Interviewer: The target is a DUF5839 family protein from Liquorilactobacillus hordei: MYTSINTILAKHLANDKIYMWFIPKGIGRSRAKIGKIAYVATTHGTKTVKIVGVANVKHASKKFKNVFKILD

The starting antibody Fv is: VH: QVQLVQSGAEVKKPGASVKVSCKASGYTFTDYFLHWVRQAPGQGLEWMGYILALNGYIEYNQKFKDRVTMTRDTSTSTVYMELSSLRSEDTAVYYCARLSGDGSPRSYWGQGTLVTVSS VL: DVVMTQSPLSLPVTLGQPASISCRSSQSFVAYDGNTYLHWFQQRPGQSPRRLIYKVSDRVSGVPDRFSGSGSGTDFTLKISRVEAEDVGVYYCSQSSLEPYTFGGGTKVEIK

Structure prediction before any mutation:
């Protein structure tokens, strides 16, 4: 079973495609729940996304850009 | 090229259920939400909800939450919408749609499935 | 719910003349990212809808430049600068900023 998560699956607002972002340690991985809003890094700066899933992905920090904040 | 192909027209009696299918091709099915939108004869469009193909995450329009069930089968790249306790006002064309993605605002719609509810 | 009200319901237009369709919302619908996700769809007779305009004014690739969208707050407009025969159909505004997503009642454009 997963004992920790390190990745969100999320969508940009008004967009049907999902993407993945790495959750750095120390920003509150326990707040990463379906329905929550997060601020994430993209090639176009910080963007707002809706969390639609979570995962534990091997080497996620090398594969995905970072989550900056998960809103309450 | 993205295609959404829906099951054929159905005729139902009040109180029955209907299950409409939408088979997707031309893109990575598990990466996208698909929406269901209906259109009663001579009327406008009404959003019913969406489902994420990967994990089955759903949002329903509250109007339908007690009667609609959306599911998917990743092995066949197919989503389903089931509407129960049918009434005459449920007579409509039901569309599945992928409304945007990959930075593109282009929408892709199925051909529509006419469901007729009559006594 | 955000109620989207379109006017006119029916819009007969002479070929080559402009057309203007109004969409008014019952409330502001700004998404968490500060954007207004107001869209315009076209449904030609016997066809599925297709999106013309995304996020108030962004034309979808392949949509002729005679279609333009504008507006802010609760008031939005779709304009067709010179109507062509292929523009016959029903036009819908929609919003996807707030759930449930909602559509306007439609404006039927027809040639006189």
């Amino acid at each position: 079973m997963y004992t920790s998560i390190n990745t969100i699956l999320a969508k940009h607002l008004a967009n049907d495609k999902i993407y993945m972002w790495f959750i750095p340690k120390g920003i509150g991985r326990s707040r990463a729940k379906i329905g929550k809003i997060a601020y994430v890094a993209t090639t176009h700066g910080t963007k707002t996304v809706k969390i639609v899933g979570v995962a534990n992905v091997k080497h996620a920090s090398k594969k995905f850009k970072n989550v900056f904040k998960i809103l309450d | 090229q993205v295609q959404l192909v829906q099951s054929g027209a159905e005729v139902k009696k009040p109180g029955a259920s209907v299950k409409v299918s939408c088979k997707a091709s031309g893109y990575t099915f598990t990466d996208y939400f698909l929406h269901w939108v209906r259109q009663a004869p001579g009327q406008g469009l009404e959003w019913m909800g969406y489902i994420l193909a990967l994990n089955g995450y759903i949002e329903y329009n509250q109007k339908f939450k007690d009667r609609v069930t959306m599911t998917r089968d990743t092995s066949t790249s197919t989503v389903y919408m089931e509407l129960s306790s049918l009434r005459s006002e449920d007579t409509a064309v039901y569309y599945c749609a992928r409304l945007s993605g990959d930075g593109s605002p282009r929408s892709y719609w199925g051909q529509g499935t006419l469901v007729t509810v009559s006594s | 719910d955000v109620v989207m009200t379109q006017s006119p319901l029916s819009l007969p237009v002479t070929l080559g003349q402009p057309a203007s369709i109004s969409c008014r919302s019952s409330q502001s619908f700004v998404a968490y990212d500060g954007n207004t996700y107001l869209h315009w769809f076209q449904q030609r007779p016997g066809q599925s809808p297709r999106r013309l305009i995304y996020k108030v004014s962004d034309r979808v690739s392949g949509v002729p430049d005679r279609f333009s969208g504008s507006g802010s707050g609760t008031d939005f407009t779709l304009k067709i600068s010179r109507v062509e025969a292929e523009d016959v159909g029903v036009y819908y505004c929609s919003q996807s900023s707030l759930e449930p997503y909602t559509f306007g009642g439609g404006t039927k454009v027809e040639i006189k």

Where does it sit?

Designer: On the target's loop from Leu13 to Ile18 and nearby strands carrying Lys50 and Val52. HC and LC mark the antibody's heavy and light chains, each numbered sequentially; unmarked residues are the target's. All structures are predicted, and outcomes come from comparing those models, not from measurements.

Interviewer: What comes of lysine in place of HC Phe33, with asparagine for HC Ser100?

Designer: Predicted affinity falls sharply, and no reliable pose emerges. The ring lay against Lys11, Asp16, Ile18 and Val52, while the serine hydrogen-bonded to Ala14 and Asp16. A positive charge near Lys11 may be unwelcome.

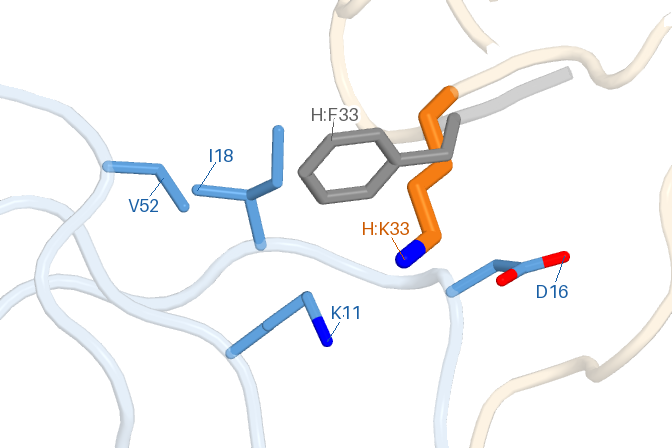
Lysine in place of HC Phe33 near Lys11, Asp16, Ile18 and Val52, with the old side chain gray, the new orange and target residues blue. Each close-up shows one of several predicted models, with close polar atoms joined by dashes; the text follows the consensus of the predictions, so the two can differ.

Interviewer: Phenylalanine in place of HC Arg98, and arginine for LC Tyr37?

Designer: That ranks far lower, with the pose uncertain. HC Arg98 only grazed Asp16, but the tyrosine covered Leu13 and Ala14, nonpolar residues that probably suit a ring better than a charge.

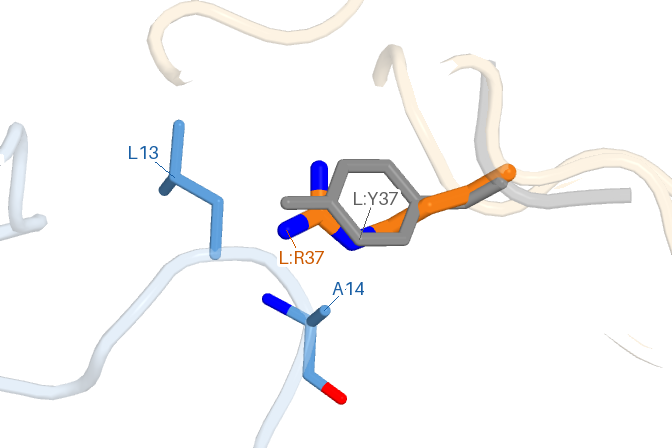
Arginine in place of LC Tyr37, with Leu13 and Ala14.

Interviewer: Isoleucine in place of HC Asn55, and glycine for HC Ser100?

Designer: It is predicted to bind much worse, without a dependable pose. Neither new side chain can make the old hydrogen bonds, to the backbones of Val52 and Ala14 respectively.

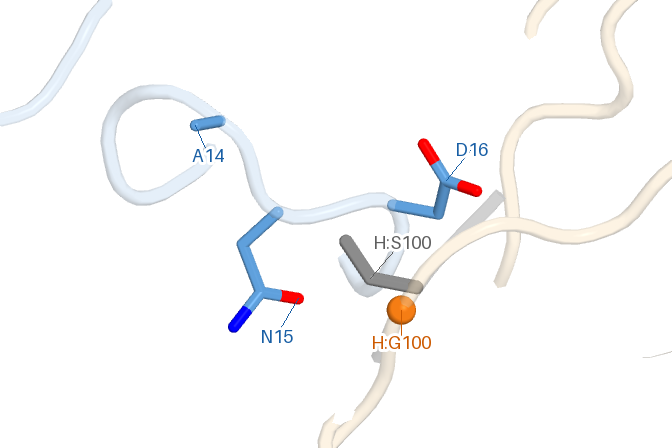
Glycine in place of HC Ser100, with Ala14, Asn15 and Asp16.

Interviewer: Glutamate in place of HC Asp31, and arginine for LC Tyr32?

Designer: Predicted affinity rises, making this the working design. The longer acid turns simple contact with Lys17 into a salt bridge and keeps the backbone bond to Ile18. The arginine rests on Ile37, as the tyrosine did. Either change could be responsible.

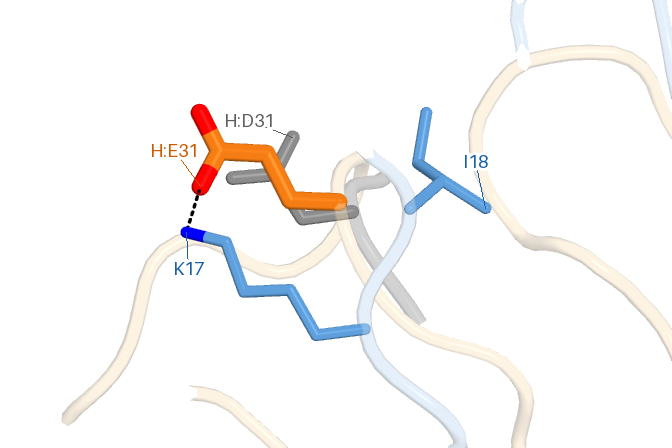
Glutamate in place of HC Asp31, with Lys17 and Ile18.

Interviewer: Glycine in place of both HC Tyr50 and HC Asn55, plus threonine for HC Gly101?

Designer: This ranks much worse and has no trustworthy pose. The bond to Val52 loses its side chain, and threonine may crowd the stretch from Asn15 to Lys17, which HC Gly101 skimmed.

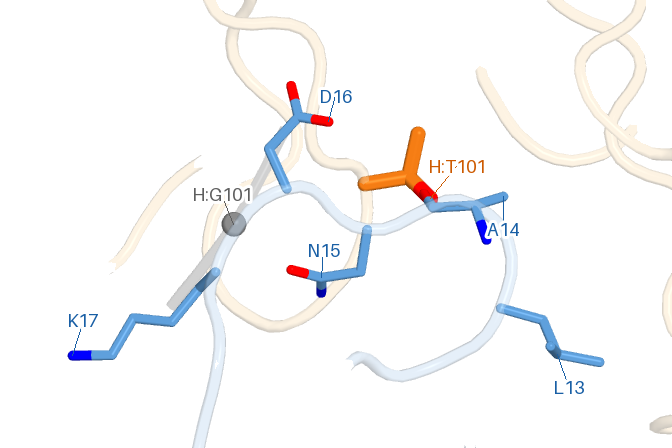
Threonine in place of HC Gly101, overlaid on the earlier pose beside Asn15, Asp16 and Lys17.

Interviewer: Lysine in place of HC Arg98, and alanine for LC Tyr37?

Designer: It is predicted to bind far more weakly, its placement unclear. Lysine preserves the charge, but alanine presumably cannot cover Leu13 and Ala14. These positions again change together, so the blame is unresolved.

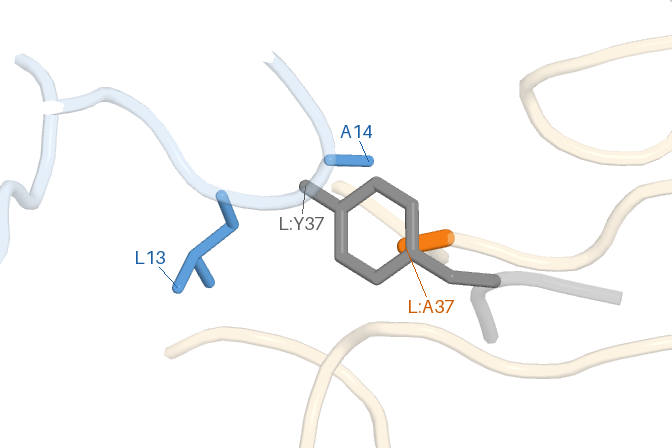
Alanine in place of LC Tyr37, with Leu13 and Ala14.

Interviewer: Aspartate in place of both HC Glu31 and LC Glu99, with isoleucine for HC Asn55?

Designer: Predicted affinity falls steeply, and the pose is unsettled. The glutamates paired with Lys17 and Lys50, which shorter acids may struggle to reach, and isoleucine cannot hydrogen-bond to Val52.

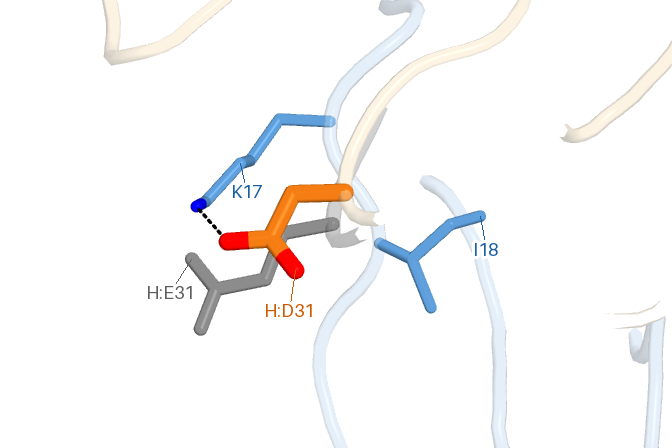
Aspartate in place of HC Glu31, with Lys17 and Ile18.

Interviewer: Valine in place of HC Leu52, and tyrosine for HC Gly101?

Designer: The pair ranks far lower, with no convincing pose. Valine may fall short of Ile18 and Val52, which leucine touched, while a ring may not fit against the target's loop.

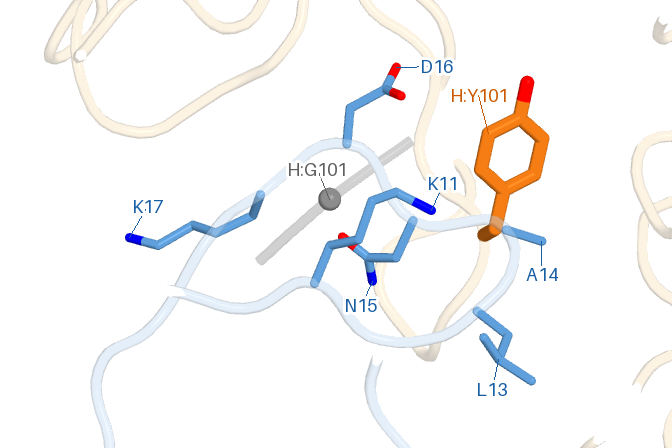
Tyrosine in place of HC Gly101, overlaid on the earlier pose beside Asn15, Asp16 and Lys17.

Interviewer: Glutamate in place of HC His35, and isoleucine for LC Arg32?

Designer: That is predicted to bind much worse, and its position is doubtful. Histidine hydrogen-bonded to Asp16, which an acid would likely repel. Isoleucine's effect near Ile37 is unknown.

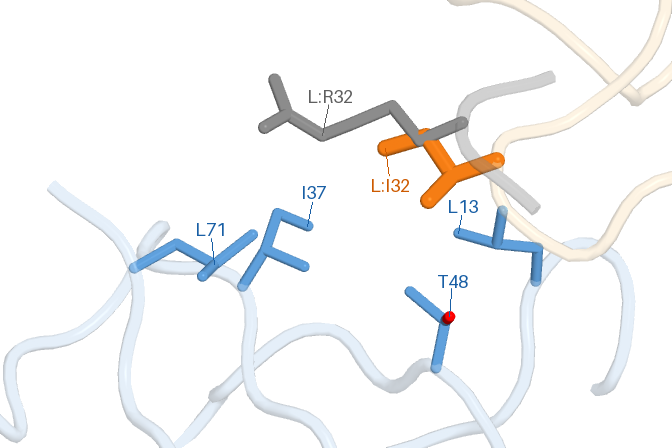
Isoleucine in place of LC Arg32, with Leu13, Ile37 and Thr48.

Interviewer: Lysine in place of HC Leu99, and arginine for LC Tyr54?

Designer: It ranks far worse. Lysine keeps the backbone bond to Asp16 and also leans on that residue, but HC Ser100 loses a bond there, and LC Arg54 gives up a faint contact with Ala14. Disturbing the bonding around Asp16 may be the cost.

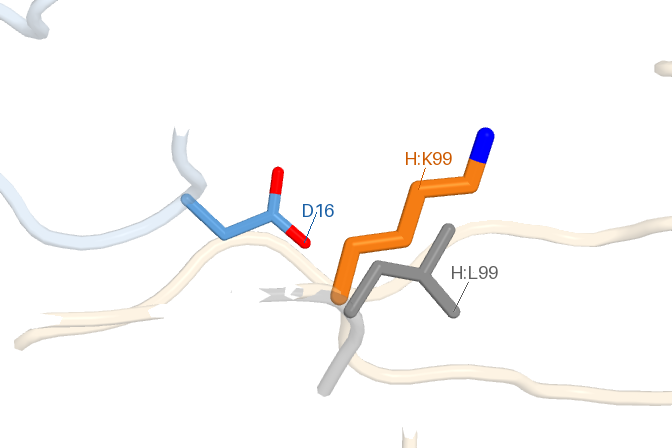
Lysine in place of HC Leu99, with Asp16.

Interviewer: Leucine in place of HC Phe33, and arginine for LC Asp33?

Designer: Predicted affinity falls a long way, leaving no reliable pose. Leucine replaces the ring over Ile18 and Val52, and the charge beside Leu13 reverses. An added positive charge may suit this lysine-rich target poorly.

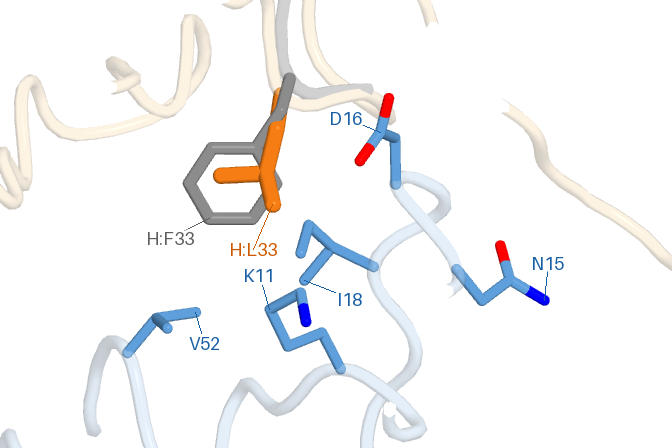
Leucine in place of HC Phe33, with Lys11, Asp16, Ile18 and Val52.

Interviewer: Valine in place of HC Phe33, and tyrosine for HC Pro105?

Designer: This ranks higher and becomes the working design. Valine holds Asp16 but loses Lys11, Ile18 and Val52. HC Tyr50 now meets Lys11, and HC Ser100 rearranges its bonds to Asp16. Like the proline, the new tyrosine has no stable target contact, so contacts hardly explain the gain.

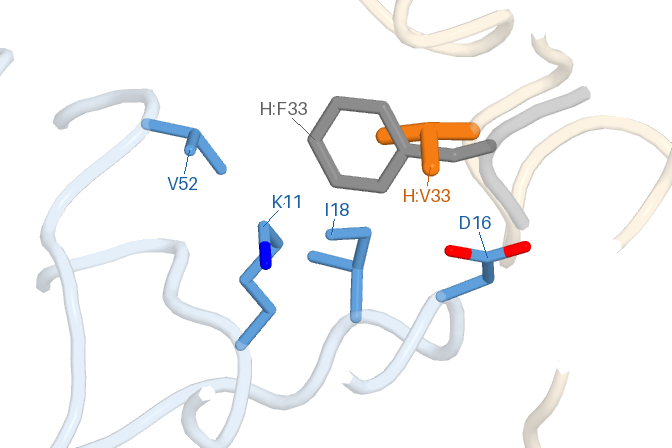
Valine in place of HC Phe33, with Lys11, Asp16, Ile18 and Val52.

Interviewer: Aspartate in place of HC Glu31, threonine for HC Ser100, and alanine for LC Ser96?

Designer: It is predicted to bind more tightly, and all three carry forward. Threonine keeps the bonds to Asp16 and adds contact with Asn15, plausibly through its methyl group. HC Tyr105 now hydrogen-bonds to Asn15, and LC Tyr37 to Leu13's backbone. LC position 96 still just brushes Ala14. HC position 31 loses its salt bridge to Lys17, so that appears dispensable.

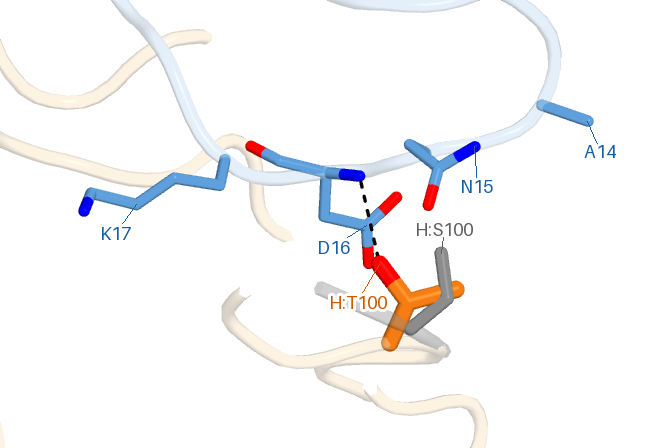
Threonine in place of HC Ser100, with Ala14, Asn15, Asp16 and Lys17.

Interviewer: Glycine in place of HC Arg98, and asparagine for LC Tyr101?

Designer: That ranks much lower, with an uncertain pose. The arginine scarcely reached Asp16, or the tyrosine Lys11 and Ala14. Such light contacts explain little; perhaps these residues support the antibody's loops.

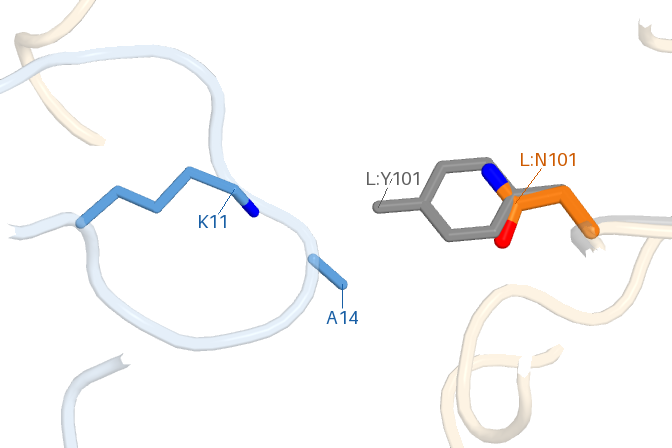
Asparagine in place of LC Tyr101, overlaid on the earlier pose beside Lys11 and Ala14.

Interviewer: Phenylalanine in place of HC Val33, and tyrosine for LC Arg32?

Designer: Predicted affinity falls heavily. Yet phenylalanine regains Lys11, Ile18 and Val52, tyrosine adds Leu13 and Thr48 to Ile37, and HC Tyr57 bonds to Lys50. HC Tyr50 leaves Lys11, and HC Tyr105 loses its bond to Asn15, which may matter more than the broader packing.

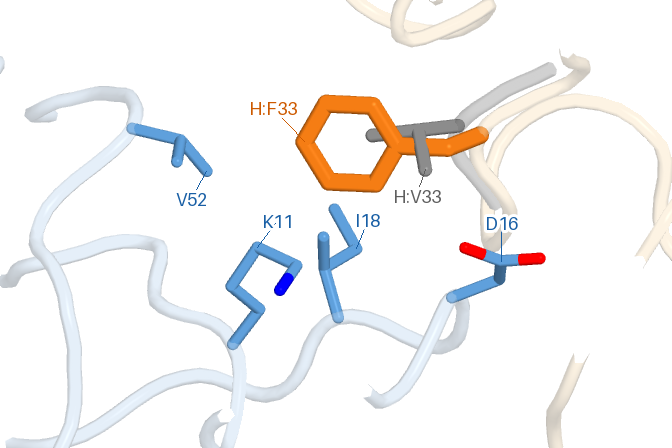
Phenylalanine in place of HC Val33, with Lys11, Asp16, Ile18 and Val52.

Interviewer: Phenylalanine in place of HC Val33, with arginine for HC Leu54?

Designer: This is predicted to bind better and becomes the working design. The ring recovers the same contacts, and arginine's long chain extends from Leu9 to Ile18. HC Tyr50 leaves Lys11 and joins HC Tyr57 in bonding to Lys50, while the Asn15 bond survives. Against the previous round, this suggests that LC Arg32, HC Arg54 or both make the difference.

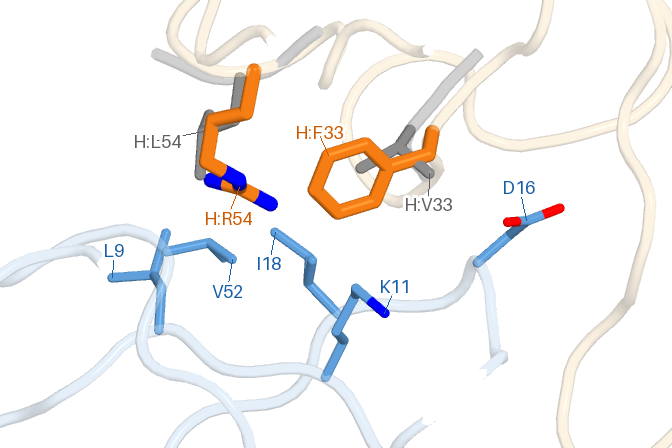
Phenylalanine in place of HC Val33 and arginine in place of HC Leu54, with Leu9, Lys11, Asp16, Ile18 and Val52.

Interviewer: Glutamine in place of HC Asp102, and phenylalanine for LC Tyr101?

Designer: It ranks far worse. Neutral glutamine still touches Tyr19 but loses the hydrogen bond there and the salt bridge to Lys17, a likely cause. HC Asp31 also leaves Lys17, HC Tyr105 releases Asn15, and LC Phe101 has no lasting target contact.

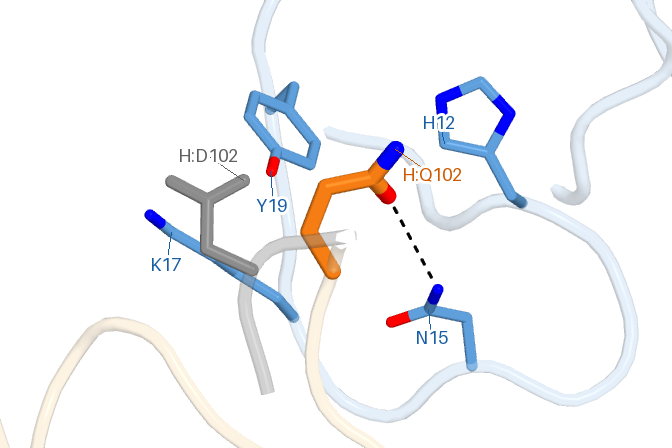
Glutamine in place of HC Asp102, with Asn15, Lys17 and Tyr19.

Interviewer: Which design comes out best?

Designer: The one from round sixteen, which differs from the start by HC Arg54, HC Thr100, HC Tyr105, LC Arg32 and LC Ala96. It ranks far higher, with a confidently predicted interface: VH: QVQLVQSGAEVKKPGASVKVSCKASGYTFTDYFLHWVRQAPGQGLEWMGYILARNGYIEYNQKFKDRVTMTRDTSTSTVYMELSSLRSEDTAVYYCARLTGDGSYRSYWGQGTLVTVSS VL: DVVMTQSPLSLPVTLGQPASISCRSSQSFVARDGNTYLHWFQQRPGQSPRRLIYKVSDRVSGVPDRFSGSGSGTDFTLKISRVEAEDVGVYYCSQASLEPYTFGGGTKVEIK

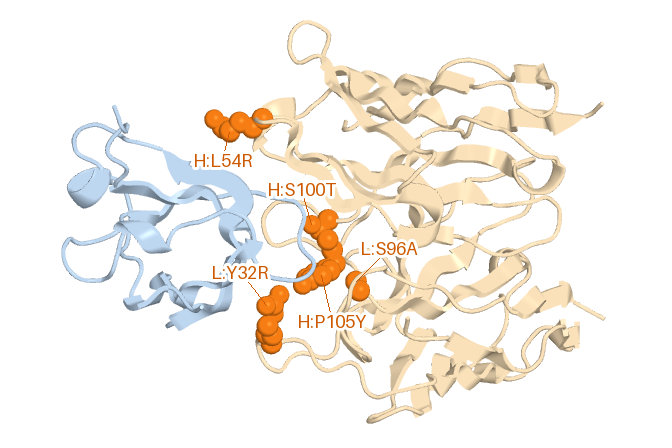
The final complex, with the target pale blue, the binder pale orange and side chains that differ from the start as orange spheres.

Interviewer: What does this target want?

Designer: Changes always came in groups, so individual credit is tentative. The predictions favor surrounding Asp16 with hydrogen bonds from HC His35 and the backbones of HC positions 33, 99 and 100. They favor a small hydroxyl side chain at HC position 100, and HC Tyr105 bonding to Asn15.

Lys17 suits an acid at HC position 102. Lys50 suits HC Glu59 and LC Glu99, supported by tyrosine hydroxyls. Ile18 and Val52 take nonpolar cover from HC Leu52 and HC Phe33, though valine can serve at the latter position. HC Asn55 bonds to Val52's backbone, LC Tyr37 covers Leu13 and Ala14, and arginines fit at HC position 54 and LC position 32.

The predictions argue against an acid beside Asp16, neutralizing HC Asp102, enlarging HC Gly101, or replacing HC Arg98 and LC Tyr101, however slight their contacts look.